Mutational analysis of a nanobody designed against YesS

The target was the HTH-type transcriptional regulator YesS from Filibacter tadaridae.

Target sequence: MVRVRLTSILAQIRRYMTAKSLKMDALEQSYHALFEDTIREPVMYQILQGFISFSAQLLSTSKELSPIGRTLEEKARELIESNYWDPTWNLTACADQLKVHKSTLSRKFSKESAVSFRDALLNVRIREAKRLLSETDIPLTEVSRLTGFTYPTYFSAKFKKSTGFTPFEYRQS

Starting nanobody, numbered sequentially along the chain: DVQLVESGGGLVQPGGSLRLSCAASESIARIYIMAWYRQGPGEQRELVAVILIGDITYYADSVKGRFTISRDNAKNMVYLLMSNLRPEDTAVYYCNRGKRGPWGQGTQVTVSS

Predicted structure:
């Protein structure tokens, strides 16, 4: 009875893998081994450990192969983390990299994250500016440049609005 | 938590070159800030160079064009290539994740004719 239910779960996993186009040689070999163990392994604990291990492998593989395993918002957030330093990188550049229209990215990002793309990018830039101000002695104009702000005065204004302190005051605290 | 060990210092003539190495005890692939500092005789520790995740770099004005910071995530190494060395570059050089401790022993660089 339990083995019949486990083989049903294996069939559901196979359908998921097919729908997400997860057909790597290593993953296929692991699935086959899990299937054989489910049928033949006499110790239920070992079978369940096999399922846990395969699920971890499947999840890890899915995340590495994204876009199948990640939302558009999650992909955009990864690109923000990699590109925040570039003052010319924006919603249009992100949309181009994800091969979608910028209006589609903007709408879906706001729906999934509760903040706009522009605000999410700004939040990362301010977060990194805080890190540079507290952890290094990099001059304030360079902190602005290294975190994707073309103009130091705009940087200072946004930083103060976000944190309650100017960059100079924040470094002193 | 992450241990950083500096090496590669030594005695060189003015105009010479050295490459400093910083070996990390753990992966540096997700460390946002890696930096070289130096402290000359009777001086305060000063920032020399920074490398951020994504290989964005900053250099102090006194070393721009002469020093190059780099990282090798596969080897868990950060490097400082120092060229056209001057007597003013004489210092103990430290590798760190920021401006706060703990600091290692550093590596002595002496530029003398």

All structures and binding changes described here were predicted by a computational model, and none was measured.

1. The first mutant changed the nanobody's Y to N at position 32, in CDR1, and I to P at position 56, in CDR2. It was predicted to bind more strongly than the starting design. N32 kept the tyrosine's contact with target R131 but not E128, while P56 still lay against target W85. Elsewhere, binder I53 reached target Y84, and the binder's T57 backbone gained a hydrogen bond to target R145. The pair may have seated CDR2 better, and this mutant became the working design.

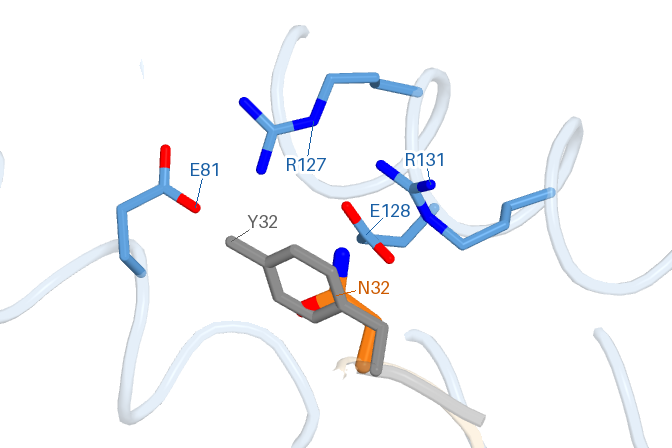
Y to N at position 32, with the old side chain gray, the new one orange, and target E81, R127, E128 and R131 blue. Only one of the repeated predictions is pictured each time, with dashes for its possible hydrogen bonds; the discussion ignores those that don't recur across predictions.

2. The mutant carrying Y to Q at position 58, in CDR2, and G to L at position 98, in CDR3, behaved in the model as a severely compromised binder. Y58 had covered target I138, P139 and E142, whereas G98 had only grazed target E135. The mutant could not be placed reliably, so lost aromatic packing and crowding by leucine remained conjectures.

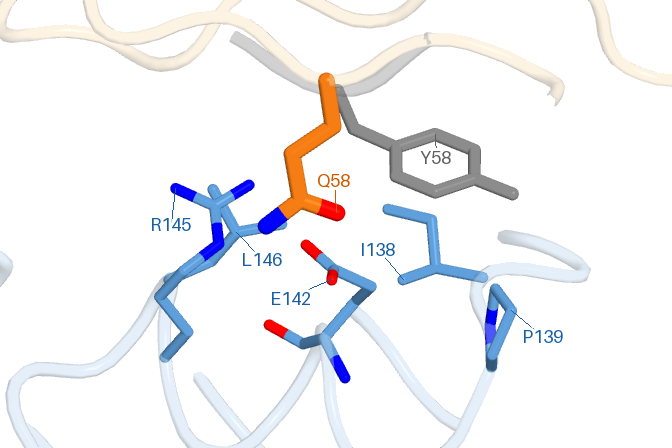
Y to Q at position 58, overlaid on the earlier pose beside target I138, P139 and E142.

3. Changing N to Q at position 32 and K to H at position 99, in CDR3, seemed to leave predicted affinity intact. The longer Q32 traded contact with target R131 for contact with E128 and a hydrogen bond to Y84. H99 lost the lysine's salt bridge to target D137 and its backbone hydrogen bond with target E135. Gains and losses may have cancelled, and neither mutation was kept.

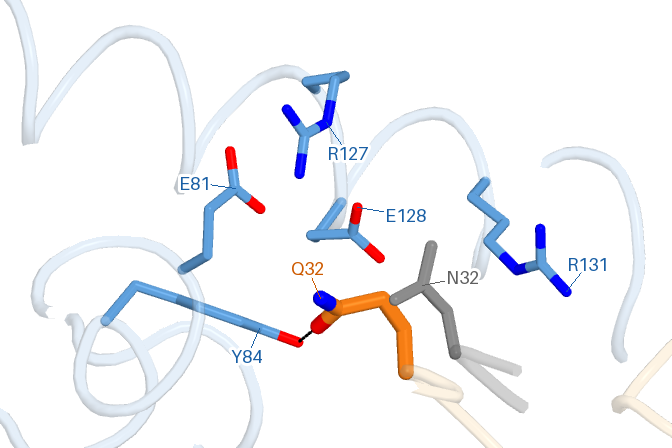
N to Q at position 32, with target Y84, E128 and R131.

4. The computed effect of P to I at position 56, with K to H at position 99, was to weaken binding. In a shifted pose, I56 touched target L146 as well as W85. H99 rested against target E135 but again lacked the lysine's hydrogen bond and salt bridge, for which the added nonpolar contact apparently did not compensate.

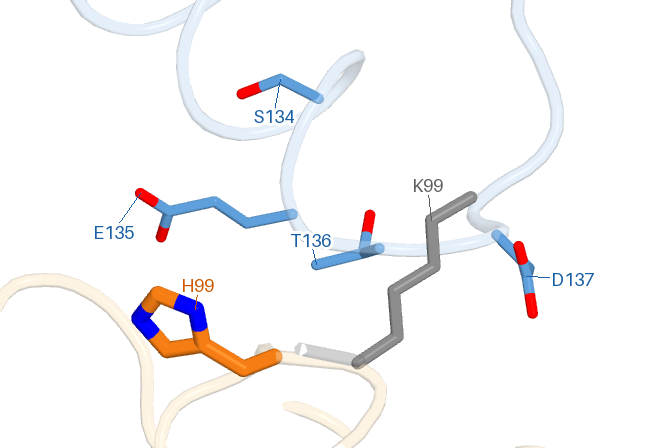
K to H at position 99, with target S134, E135, T136 and D137.

5. A mutant with L to W at position 52, in CDR2, and K to S at position 99 was expected to bind far more weakly than the working design. L52 had sat against target L132 and L146, where tryptophan may have been too bulky, and serine could not replace the lysine's charge opposite target D137. No dependable pose emerged to test either explanation.

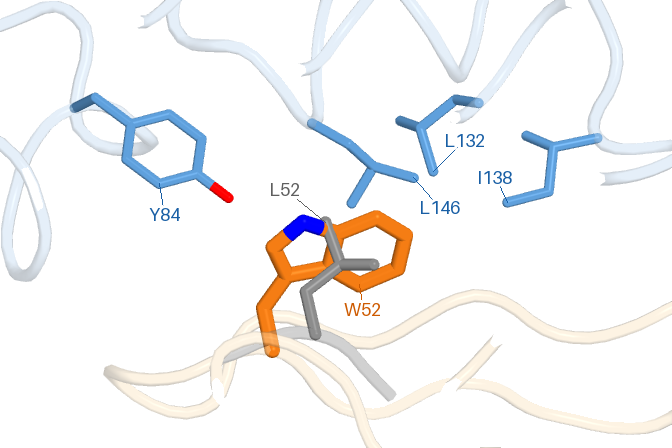
L to W at position 52, with target Y84, L132, I138 and L146.

6. Mutating I to Y at position 33, in CDR1, and Y to D at position 58 gave a poorer predicted binder. The nanobody adopted a different pose, in which Y33 kept the isoleucine's contacts with target L132 and T136 but exchanged R131 for I138. D58 made no lasting contact, plausibly because a short acid suited neither the target's nonpolar I138 and P139 nor its acidic E142.

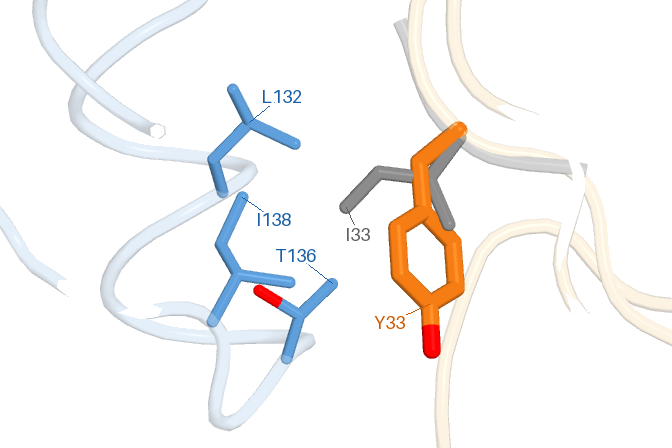
I to Y at position 33, with the old binder overlaid on the new pose near target L132, T136 and I138.

7. Together, I to W at position 33 and R to Y at position 100, in CDR3, appeared to leave modelled affinity about the same. The pose shifted, and W33 met target L132, E135 and T136 while leaving R131. Y100 preserved the arginine's hydrogen bond to the target's S134 backbone but replaced its salt bridge to target E135 with packing. These exchanges may have balanced, and the working design was retained.

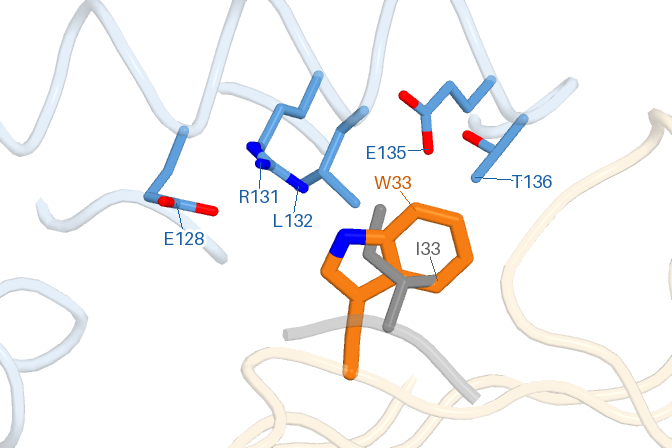
I to W at position 33, with target R131, L132, E135 and T136.

8. What N to F at position 32 and P to I at position 56 did to predicted binding was weaken it greatly. F32 added target Y84 to the existing contact with R131, and I56 added target L146 to that with W85. These gains did not explain the decline, although the pair nearly reversed the first mutant by restoring an aromatic ring and the isoleucine.

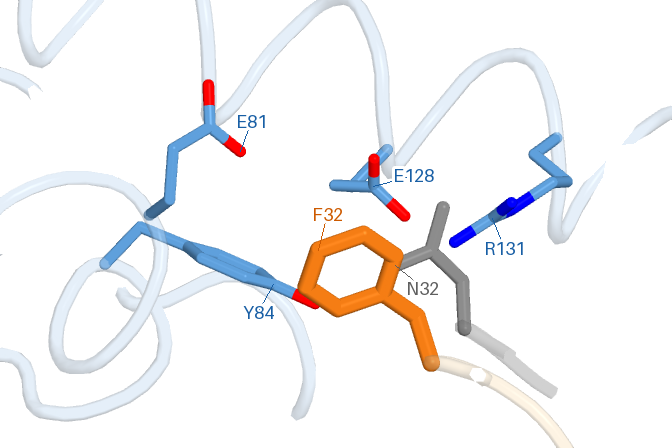
N to F at position 32, with target E81, Y84, E128 and R131.

9. With Y to W at position 58 and K to H at position 99, the nanobody was predicted to show weaker binding than the working design. W58 held target P139 and E142 but lost I138, and H99 only brushed target E135, without the lysine's polar bonds. Binder L52 also left target L132. A new salt bridge from binder R100 to target D137 was apparently insufficient compensation.

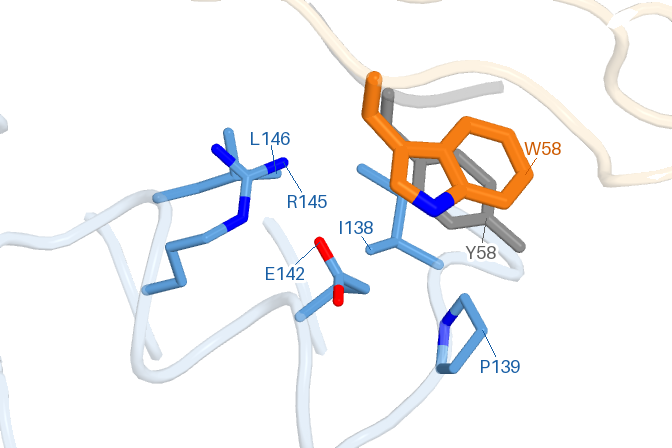
Y to W at position 58, with target I138, P139 and E142.

10. The mutant combining L to T at position 52 with P to R at position 56 behaved as an improved binder in the model. The pose shifted, and T52 only skimmed target L132 and L146, against which leucine had rested. R56 kept contact with target W85, hydrogen-bonded to its backbone and reached target L146. These gains may have outweighed the nearby positive charge of target R145. Both mutations were carried forward.

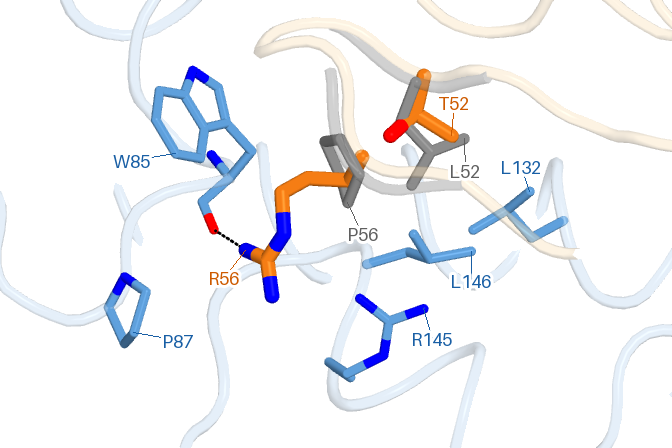
P to R at position 56 and L to T at position 52, with the old binder overlaid on the new pose near target W85, L132, R145 and L146.

11. Changing S to E at position 27, in CDR1, and R to F at position 56 seemed to diminish predicted affinity sharply. S27 had made no persistent contact, whereas R56 had formed a hydrogen bond to the target's W85 backbone that a phenyl ring could not supply. That loss was a plausible cause, but no trustworthy pose was obtained and the added acid could not be excluded.

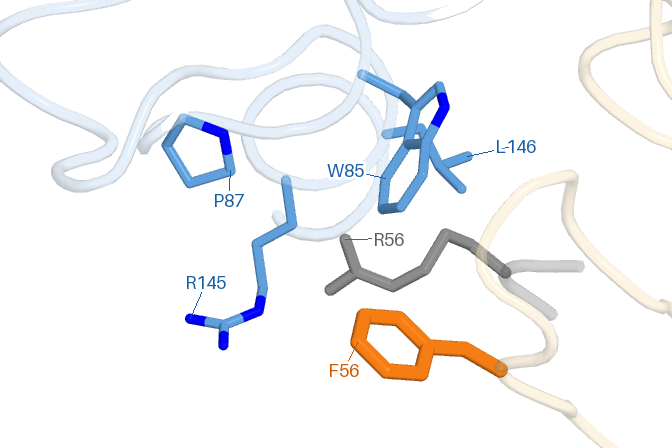
R to F at position 56, with target W85, P87, R145 and L146.

12. The modelled effect of M to L at position 34, in CDR1, and R to H at position 100 was to strengthen binding. H100 gave up the arginine's salt bridge to target E135 but hydrogen-bonded to that residue through both backbone and side chain, perhaps anchoring CDR3 more precisely. Neither residue at position 34 steadily touched the target, although an indirect contribution remained possible. This mutant became the working design.

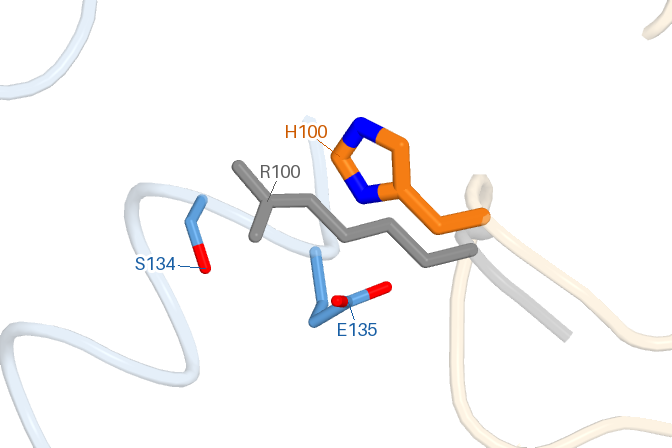
R to H at position 100, with target S134 and E135.

13. A mutant with I to L at position 33 and R to Q at position 56 was expected to bind more strongly than the working design. L33 retained target R131 and L132 and extended to E135 and T136. Q56 stayed against target W85, losing the hydrogen bond and the contact with target L146 but removing a like charge beside target R145. Broader packing and reduced repulsion may both have helped, and both mutations were kept.

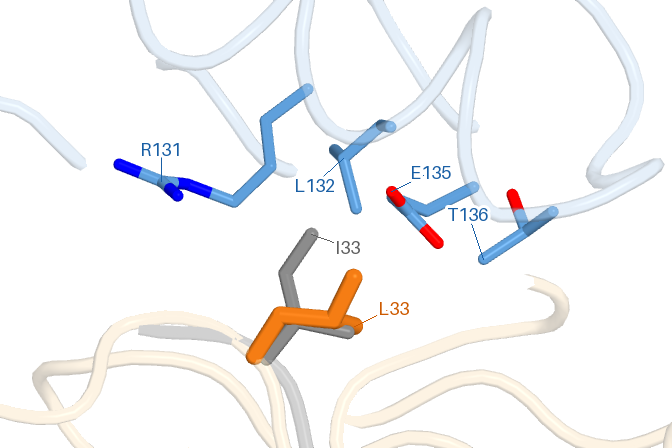
I to L at position 33, with target R131, L132, E135 and T136.

14. Mutating L to I at position 33 and I to W at position 53, in CDR2, produced a much poorer binder in the model. I33 lost target E135 and T136. W53 left target Y84 for S82 and W85, forming a hydrogen bond to the S82 backbone. The new contacts were apparently worth less than those surrendered, although neither mutation was tested alone.

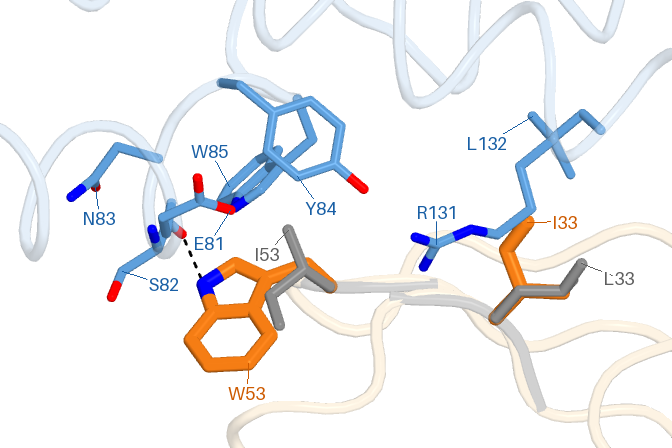
L to I at position 33 and I to W at position 53, with the old binder overlaid on the new pose near target S82, Y84, W85, R131 and L132.

15. Pairing N to Y at position 32 with L to I at position 33 appeared to reduce computed affinity greatly. In the working design, N32 hydrogen-bonded to target E128; Y32 bonded instead to target E81 and lay against Y84, E128 and R131. I33 again lost target E135 and T136. Binder K99 and H100 each lost a backbone hydrogen bond to target E135, which may have outweighed gains such as the restored salt bridge from K99 to target D137.

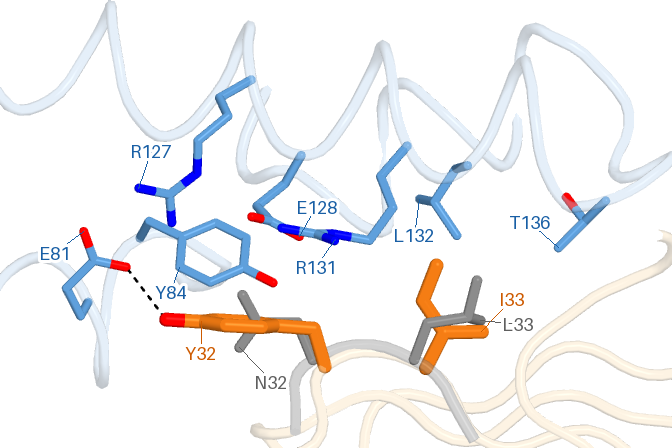
N to Y at position 32 and L to I at position 33, with target E81, Y84, E128, R131, L132 and T136.

16. The predicted consequence of G to S at position 54, in CDR2, and H to D at position 100 was far weaker binding. G54 had lightly touched target W85, and H100 had hydrogen-bonded to target E135. Aspartate would probably repel that glutamate, and serine may have constrained the loop, but the mutant yielded no credible pose. It was not retained.

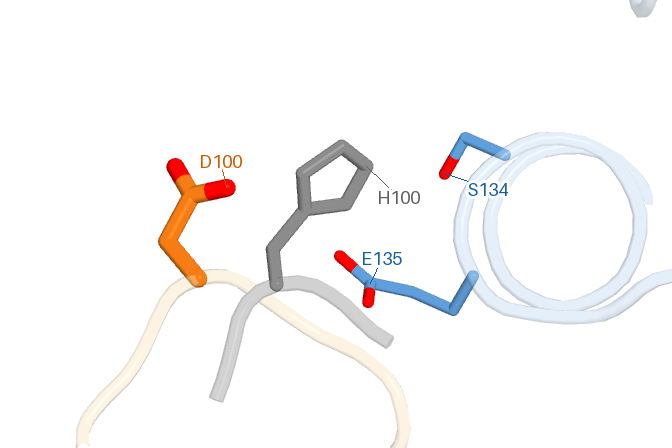
H to D at position 100, overlaid on the earlier pose beside target S134 and E135.

The best design was mutant 13, which had a confidently modelled interface and was predicted to bind far better than the starting nanobody. It differed from that sequence in carrying N32, L33, L34, T52, Q56 and H100.

Final sequence: DVQLVESGGGLVQPGGSLRLSCAASESIARINLLAWYRQGPGEQRELVAVITIGDQTYYADSVKGRFTISRDNAKNMVYLLMSNLRPEDTAVYYCNRGKHGPWGQGTQVTVSS

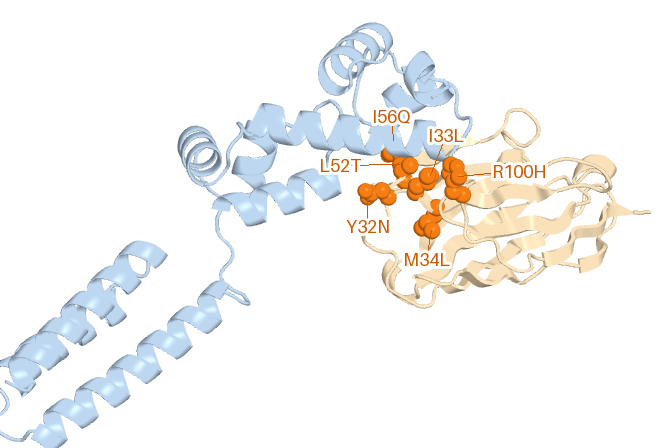
The final complex, with the target pale blue, the binder pale orange and side chains that differ from the start as orange spheres.

Since mutations were made in pairs, preferences at single positions remained inferences. The predictions favored a binder that surrounded target E135, with hydrogen bonds from K99, H100 and framework Y37, and with leucine at position 33 spanning target R131, L132, E135 and T136. They also favored nonpolar cover for target I138 from binder L47, V50 and Y58, the tyrosine extending over target P139 and E142. Neutral amides suited position 32, beside target E128, and position 56, against target W85, while a small threonine was accommodated at 52. Binder I53 against target Y84, the T57 backbone bond to target R145 and a salt bridge from binder R30 to target E78 completed the interface.

The predictions disfavored mutants that replaced Y58, returned L33 to isoleucine, placed an acid at position 100, or put aromatic rings at 32, 52, 53 or 56. No mutant replacing K99 improved, although its salt bridge to target D137 was absent from the best design. Additional contacts from larger side chains were, by themselves, a poor guide to predicted affinity.